The target was secondary thiamine-phosphate synthase enzyme from an Acidobacteriota bacterium.

Target sequence: MRTKLETLSLKTEEKQQLINITSRVKEFVNSSGMKNGFIGLFSQHTTAALLISEFQNALLDDVRSFLGRIVEDELPYKHNSPEFSDCDRRNAVSHLRSLLFNNSVMLPVCAGELVLGQFQSVILAEMDGPRERKLTVQFVGE

Starting minibinder sequence: GEDEDEDEDEDEGAGGGYISLQRFFNRAMRMYDRVEAAINAGNPAQAQADFQRFERFMARHGNQNQNQKAFAAFLLDDLRRQMAQ

Predicted starting complex, target first:
Amino acid sequence: MRTKLETLSLKTEEKQQLINITSRVKEFVNSSGMKNGFIGLFSQHTTAALLISEFQNALLDDVRSFLGRIVEDELPYKHNSPEFSDCDRRNAVSHLRSLLFNNSVMLPVCAGELVLGQFQSVILAEMDGPRERKLTVQFVGE
Amino acid sequence: GEDEDEDEDEDEGAGGGYISLQRFFNRAMRMYDRVEAAINAGNPAQAQADFQRFERFMARHGNQNQNQKAFAAFLLDDLRRQMAQ
């Protein structure tokens, strides 16, 4: 049984951005030489999250609208107030929207290929960009 | 800081709940390595004891979805093969 741990670095380009990272994950699987096992993806950021979903423009627009309805931009969030928080990014919305996704995912690898359904993509959800983001990728298998 | 998972076995009194997927993944590998080390040291009694502890950990934490169940089975079956040889 073998394990490998690597860092996947991304530069996000927008305040909120849904990025298809499926090809990047497949490249790590291919470069590992792994045939059968599991990969774990872990975000170390509280404002960048992970999800498995269809990557389709109309759905992505609906996701953005959904986030805006659930977490409104212009409320008096305590995390934005210097009275209650030392954070100077004023990004309570970014934190709250990130909570709706996963900080990590686990996916199988079979016969050297990442196992995903036909309409599944691995997506990084940037909620407080643009920024450089790092994901931990860990592979366990043979 | 989360540097308190050194030398740990699952504590039945520790709230019993949720652990993060990253912590689950890392602890599972640590417990796997402990069983394998006992096998390689030629200590079957220790390997069996560590394996039973690993089985209980997986029964408790490796059941949240189909991928976790498959991961648990993958590791446990590999150790069963090693211990049976």

Every structure and every statement about binding below is a prediction drawn from a computer model of the interface, not a measurement.

## Variant 1: N67V

N67V was predicted to bind about as well as the starting design, which remained the baseline. On binder helix 3, N67 had hydrogen-bonded to the backbone of target M106 and rested against P108. Valine gave up that bond but made nonpolar contact with target F38, M106 and P108, so the loss and the gain may have cancelled out.

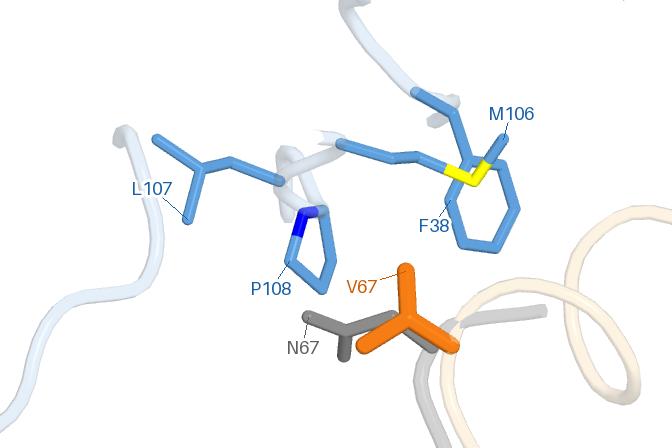
N67V, with the old side chain in gray, the new one in orange, and target F38, M106, L107 and P108 in blue. Here and below, any dashes link polar atoms that lie close in one sampled model; the discussion ignores those that don't recur across predictions.

## Variant 2: F25Y

With F25Y, the design was predicted to bind worse than the baseline. F25, on binder helix 1, had lain across the target's strands at G40, F42, M106, Q138 and V140. The tyrosine variant could not be placed reliably on the target. Its added hydroxyl may have lacked room or a hydrogen-bond partner on this largely nonpolar surface, and the mutation was dropped.

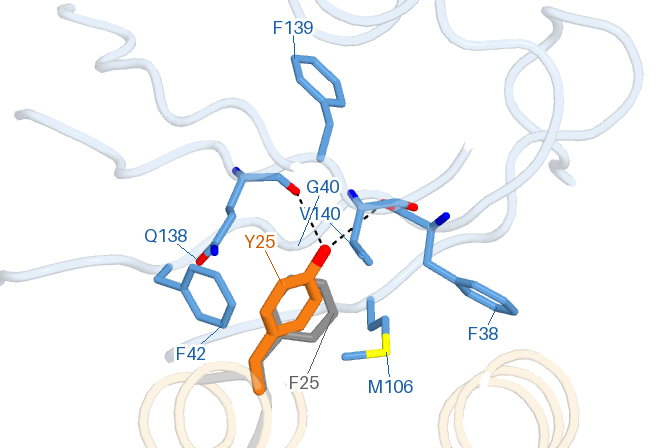
F25Y among target residues including G40, F42, M106, Q138 and V140.

## Variant 3: L21K

L21K gave worse predicted binding and was not kept. The helix 1 leucine had sat against target F42, S104, V105 and M106, whereas the lysine variant had no dependable bound model. A likely reason is that lysine brought a charge to a hydrophobic contact, where stripping away its surrounding water would be costly.

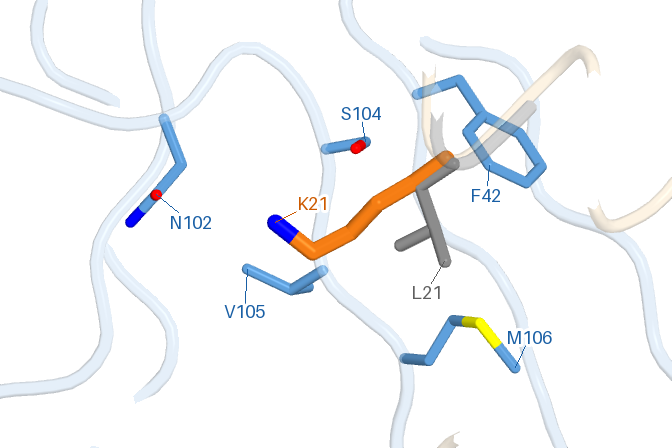
L21K beside target F42, N102, S104, V105 and M106.

## Variant 4: F25W

F25W was predicted to bind better and became the baseline. Tryptophan kept the phenylalanine's contacts, extended to target F38 and I39, and formed a hydrogen bond with target Q138. Elsewhere, binder L21 lost touch with target F42, as did binder F71 with target V140.

Target G40 has no side chain, which probably left space for the broad indole ring. Tyrosine is also aromatic and can also donate a hydrogen bond, so the different outcomes suggest that ring shape and the placement of the polar group mattered.

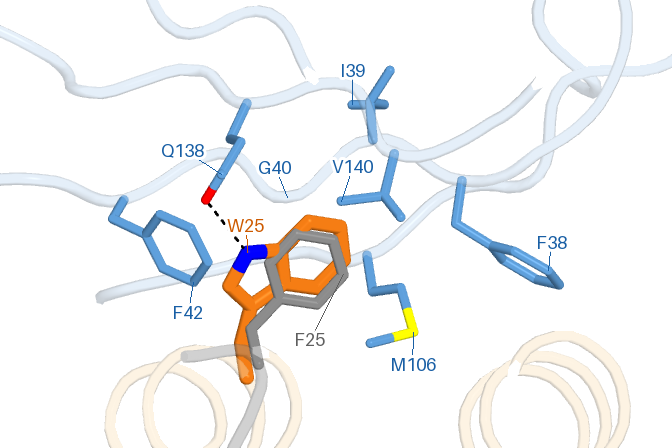
F25W with target F38, I39, G40, F42, M106, Q138 and V140.

## Variant 5: A70G/D78F

The A70G/D78F variant was predicted to bind far worse than the F25W baseline and was discarded. On binder helix 3, A70 had touched target F38, while D78 had touched target M1 and sat near the like-charged E142. No reliable complex emerged. Glycine may have loosened the helix while removing a contact, or phenylalanine may have fitted poorly, but the two effects could not be separated.

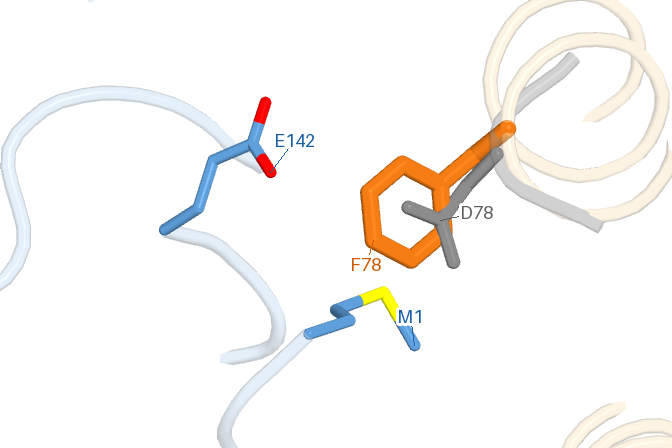
D78F near target M1 and E142, with the variant overlaid on the earlier design's pose.

## Variant 6: N67W/F71V

Predicted binding was far worse with N67W/F71V, and the baseline stood. Binder N67 had supplied the hydrogen bond to the target M106 backbone, and F71, a turn along helix 3, had covered target F38 and M106. The variant's position on the target was uncertain. Tryptophan could have crowded one site, while valine, short and less suited to a helix, could have left a gap at the other.

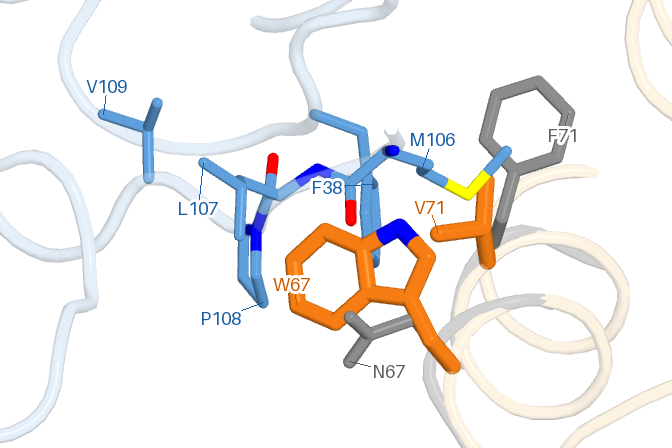
N67W/F71V superimposed on the earlier pose, with target F38, M106, L107, P108 and V109.

## Variant 7: Q22H/F71M/F74M

Q22H/F71M/F74M was predicted to bind much worse and was set aside. In the baseline, Q22 on helix 1 met target F42, and binder F71 met target F38 and M106. F74 on helix 3 lay against target M1, G37, F38, G141 and E142. The variant gave no trustworthy bound structure. Flexible methionines may have been poor substitutes for flat rings around target F38, although the histidine could also have contributed.

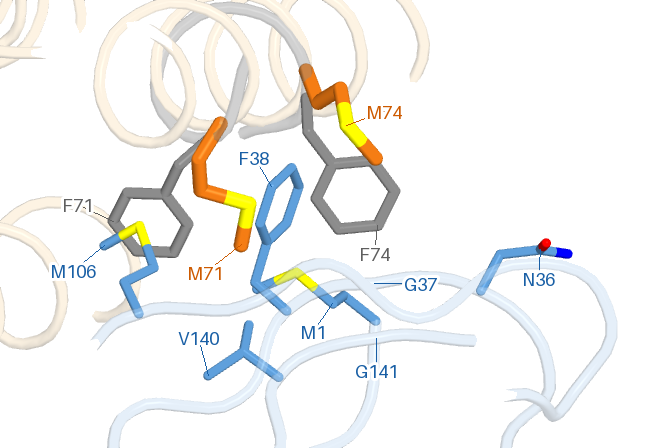
F71M and F74M on the earlier pose, with target residues including M1, G37, F38 and M106.

## Variant 8: M29F/F71V/F74Q

Combining M29F/F71V/F74Q made predicted binding far worse, so none of these was retained. M29 on binder helix 1 had contacted target V140, and binder F71 and F74 had both leaned on target F38. With no credible model of the new contacts, the cause remained open. Replacing both rings with smaller or polar side chains plausibly weakened the hydrophobic packing, and the rigid ring at position 29 may not have fitted.

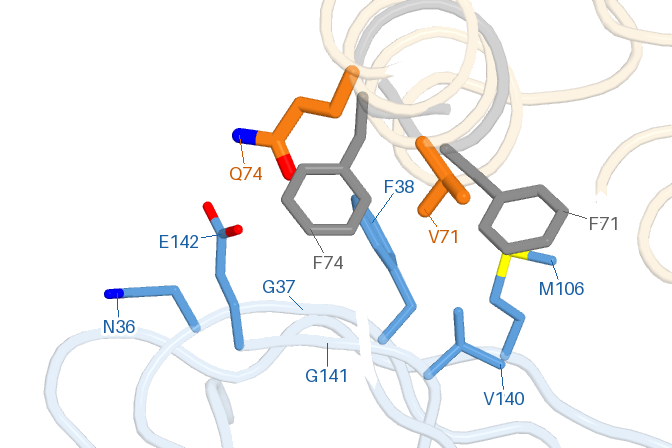
F71V and F74Q overlaid on the earlier pose, near target G37, F38, M106, V140 and G141.

## Variant 9: Y32Q/A70L

Y32Q/A70L was predicted to bind far worse, leaving F25W as the baseline. Y32 on binder helix 1 had rested on target M1, and binder A70 on target F38. The variant had no well-defined placement, and those modest earlier contacts did not explain so large a drop. Branched leucine may have been awkward beside F38, but neither mutation was tried alone.

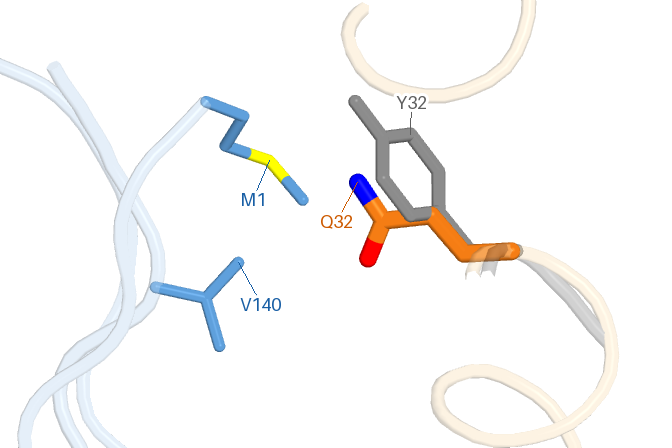
Y32Q laid onto the earlier pose, beside target M1 and V140.

## Variant 10: M29L/N67V

With M29L/N67V, the design was predicted to bind better, and both mutations joined F25W in the baseline. Binder L29 touched target V140, as methionine had. Binder V67 again traded the backbone hydrogen bond for nonpolar contact with target F38, M106 and P108.

N67V alone had been neutral in the starting design. The gain might therefore have come from the less flexible leucine, from the pair together, or from valine behaving differently once W25 was present. The contacts did not distinguish these possibilities.

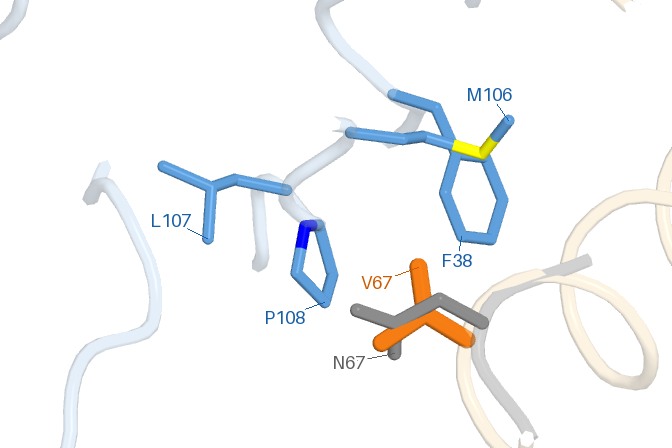
N67V with target F38, M106, L107 and P108.

## Variant 11: F71Y

F71Y was predicted to bind far worse than the new baseline and was dropped. There, binder F71 had contacted target F38, M106 and, once more, V140. Adding a single hydroxyl left the variant without a reliable bound model. All of those target side chains are hydrophobic, so the site probably offered a polar group neither space nor a partner. This variant showed that position 71 was sensitive on its own.

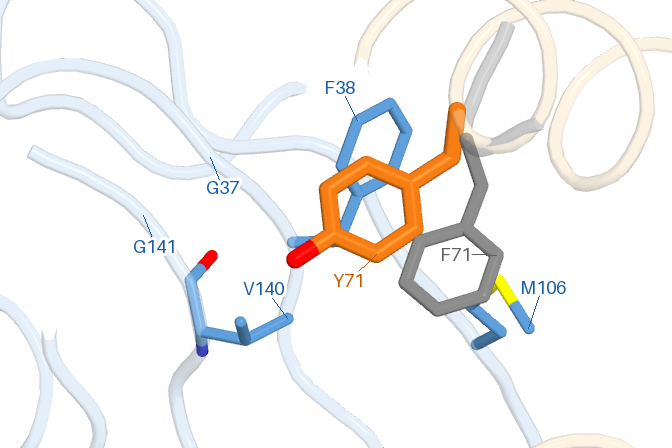
F71Y superimposed on the earlier pose, with target G37, F38, M106, V140 and G141.

## Variant 12: F71W/F74L/D78G

For F71W/F74L/D78G, the prediction was much worse binding, and the baseline was unchanged. Along helix 3, F71 had met target F38, M106 and V140, F74 had met target M1, G37, F38 and G141, and D78 had met target M1. No convincing complex was found. Tryptophan may have been too large, leucine too small or glycine too destabilizing for the helix, and any combination could have been responsible.

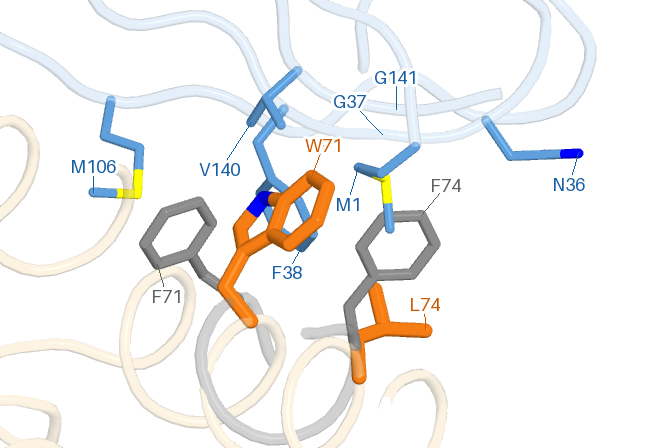
F71W and F74L on the earlier pose, among target residues including M1, F38, M106 and V140.

## Variant 13: Y32E/A70M/D78Y

Y32E/A70M/D78Y was predicted to bind better, and all three mutations entered the baseline. Binder M70 kept the contact with target F38 and reached on to P108. Binder Y78 stayed against target M1 and hydrogen-bonded to its backbone, while removing a negative charge from beside target E142. Binder E32 only grazed M1, where tyrosine had made fuller contact. Elsewhere, binder E36 gained a hydrogen bond to the target M1 backbone, and binder F74 gained contact with target N36.

Wider packing, new hydrogen bonds and less repulsion could each have helped, but no mutation was isolated. A70L and D78F had appeared in variants predicted to bind far worse. Methionine's unbranched chain and tyrosine's hydroxyl might account for the contrast, as might the accompanying mutations.

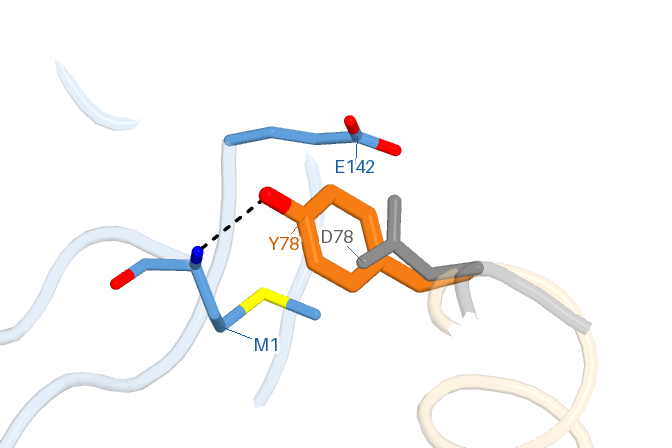
D78Y beside target M1 and E142.

## Variant 14: E4Q/L29F/F74K

The E4Q/L29F/F74K variant was predicted to bind far worse and was not carried forward. E4, in a binder loop, had made no lasting contact with the target. Binder L29 had touched target V140, and binder F74 had nestled among target M1, N36, G37, F38, G141 and E142. The variant could not be positioned with confidence. Exchanging that well-packed ring for a charged chain was a plausible cause, although phenylalanine at position 29 may also have hurt.

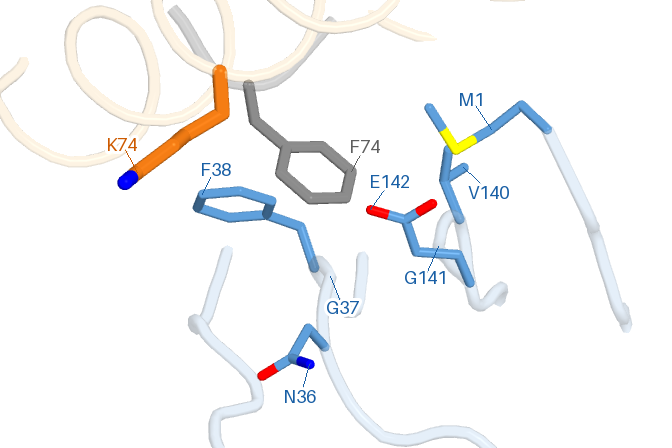
F74K overlaid on the earlier pose, with target residues including M1, N36, G37, F38 and E142.

## Variant 15: G13A/Q22M

G13A/Q22M left predicted binding essentially unchanged, so the baseline stayed. Position 13, in a binder loop, made no persistent target contact as either glycine or alanine. Binder M22 kept the glutamine's contact with target F42 and added one with Q44, with no evident benefit.

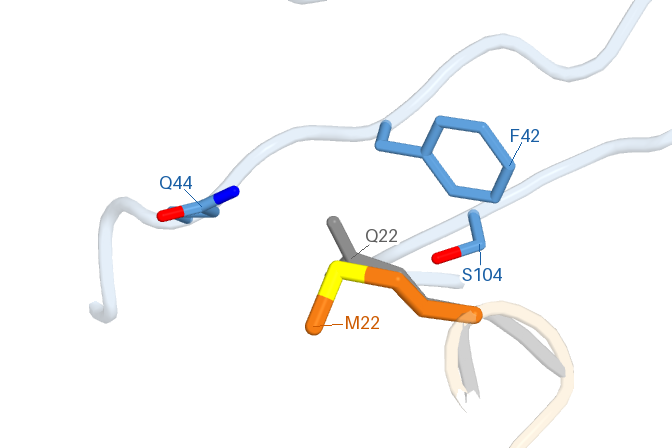
Q22M with target F42, Q44 and S104.

## Variant 16: Q22M

Q22M alone was predicted to bind about the same as the baseline and was not adopted. Methionine again touched target F42 and Q44, where glutamine had touched only F42. This suggested that G13A had not been masking a gain, and that position 22 could accept either a polar or a nonpolar side chain of this length.

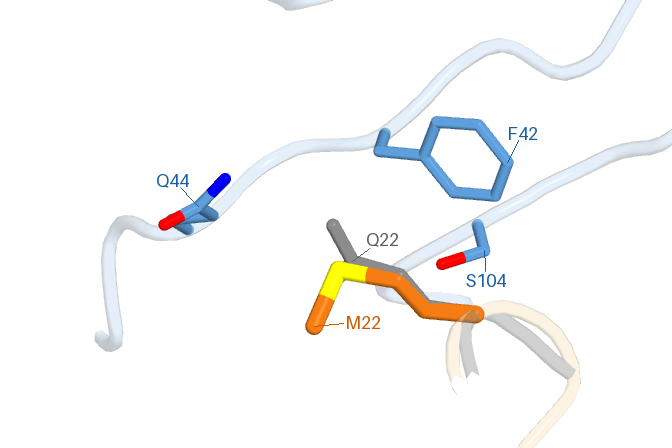
Q22M beside target F42, Q44 and S104.

## The final design

The best design was variant 13, which carried F25W/M29L/Y32E/N67V/A70M/D78Y relative to the start. It was predicted to bind far better than the starting design, and its interface was modelled with confidence.

Final sequence: GEDEDEDEDEDEGAGGGYISLQRFWNRALRMEDRVEAAINAGNPAQAQADFQRFERFMARHGNQNQVQKMFAAFLLDYLRRQMAQ

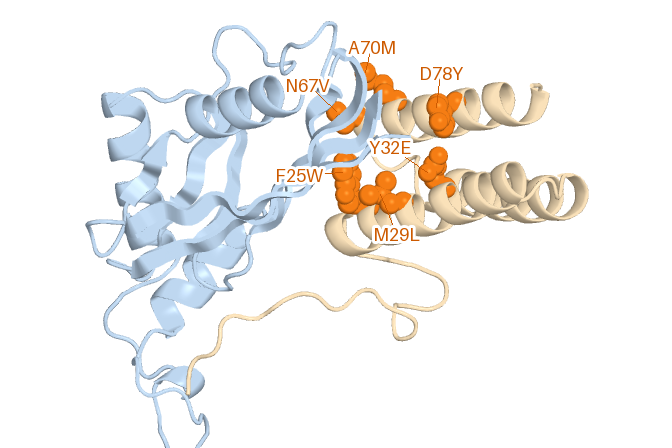
The whole final complex, with the target in pale blue, the binder in pale orange and the side chains that differ from the start as orange spheres.

## What the target wants from a binder

The predictions favored hydrophobic side chains from helices 1 and 3 covering the target's strands around F38, G40, M106 and V140. On helix 1, the clearest preference was for tryptophan at position 25, lying over target G40 and hydrogen-bonding to Q138. Binder L21, F24 and L29 extended that nonpolar face, while position 22 tolerated glutamine or methionine.

On helix 3, the predictions favored keeping phenylalanine at positions 71 and 74, against target F38. Every variant that replaced either was predicted to bind far worse, although only position 71 was changed alone. Binder V67 and M70 added packing on target F38 and P108, each having entered the baseline alongside other mutations.

Polar interactions were favored at the ends of the target chain. Binder E36 and Y78 hydrogen-bonded to the backbone of target M1, and binder R81 formed a salt bridge with target E142.

The predictions argued against lysine at binder position 21 and tyrosine at 25 or 71, probably because these put charge or a hydroxyl into the hydrophobic patch. More tentatively, since the evidence came from combined mutations, they also disfavored glycine in helix 3, phenylalanine at position 29 and an acidic side chain next to target E142.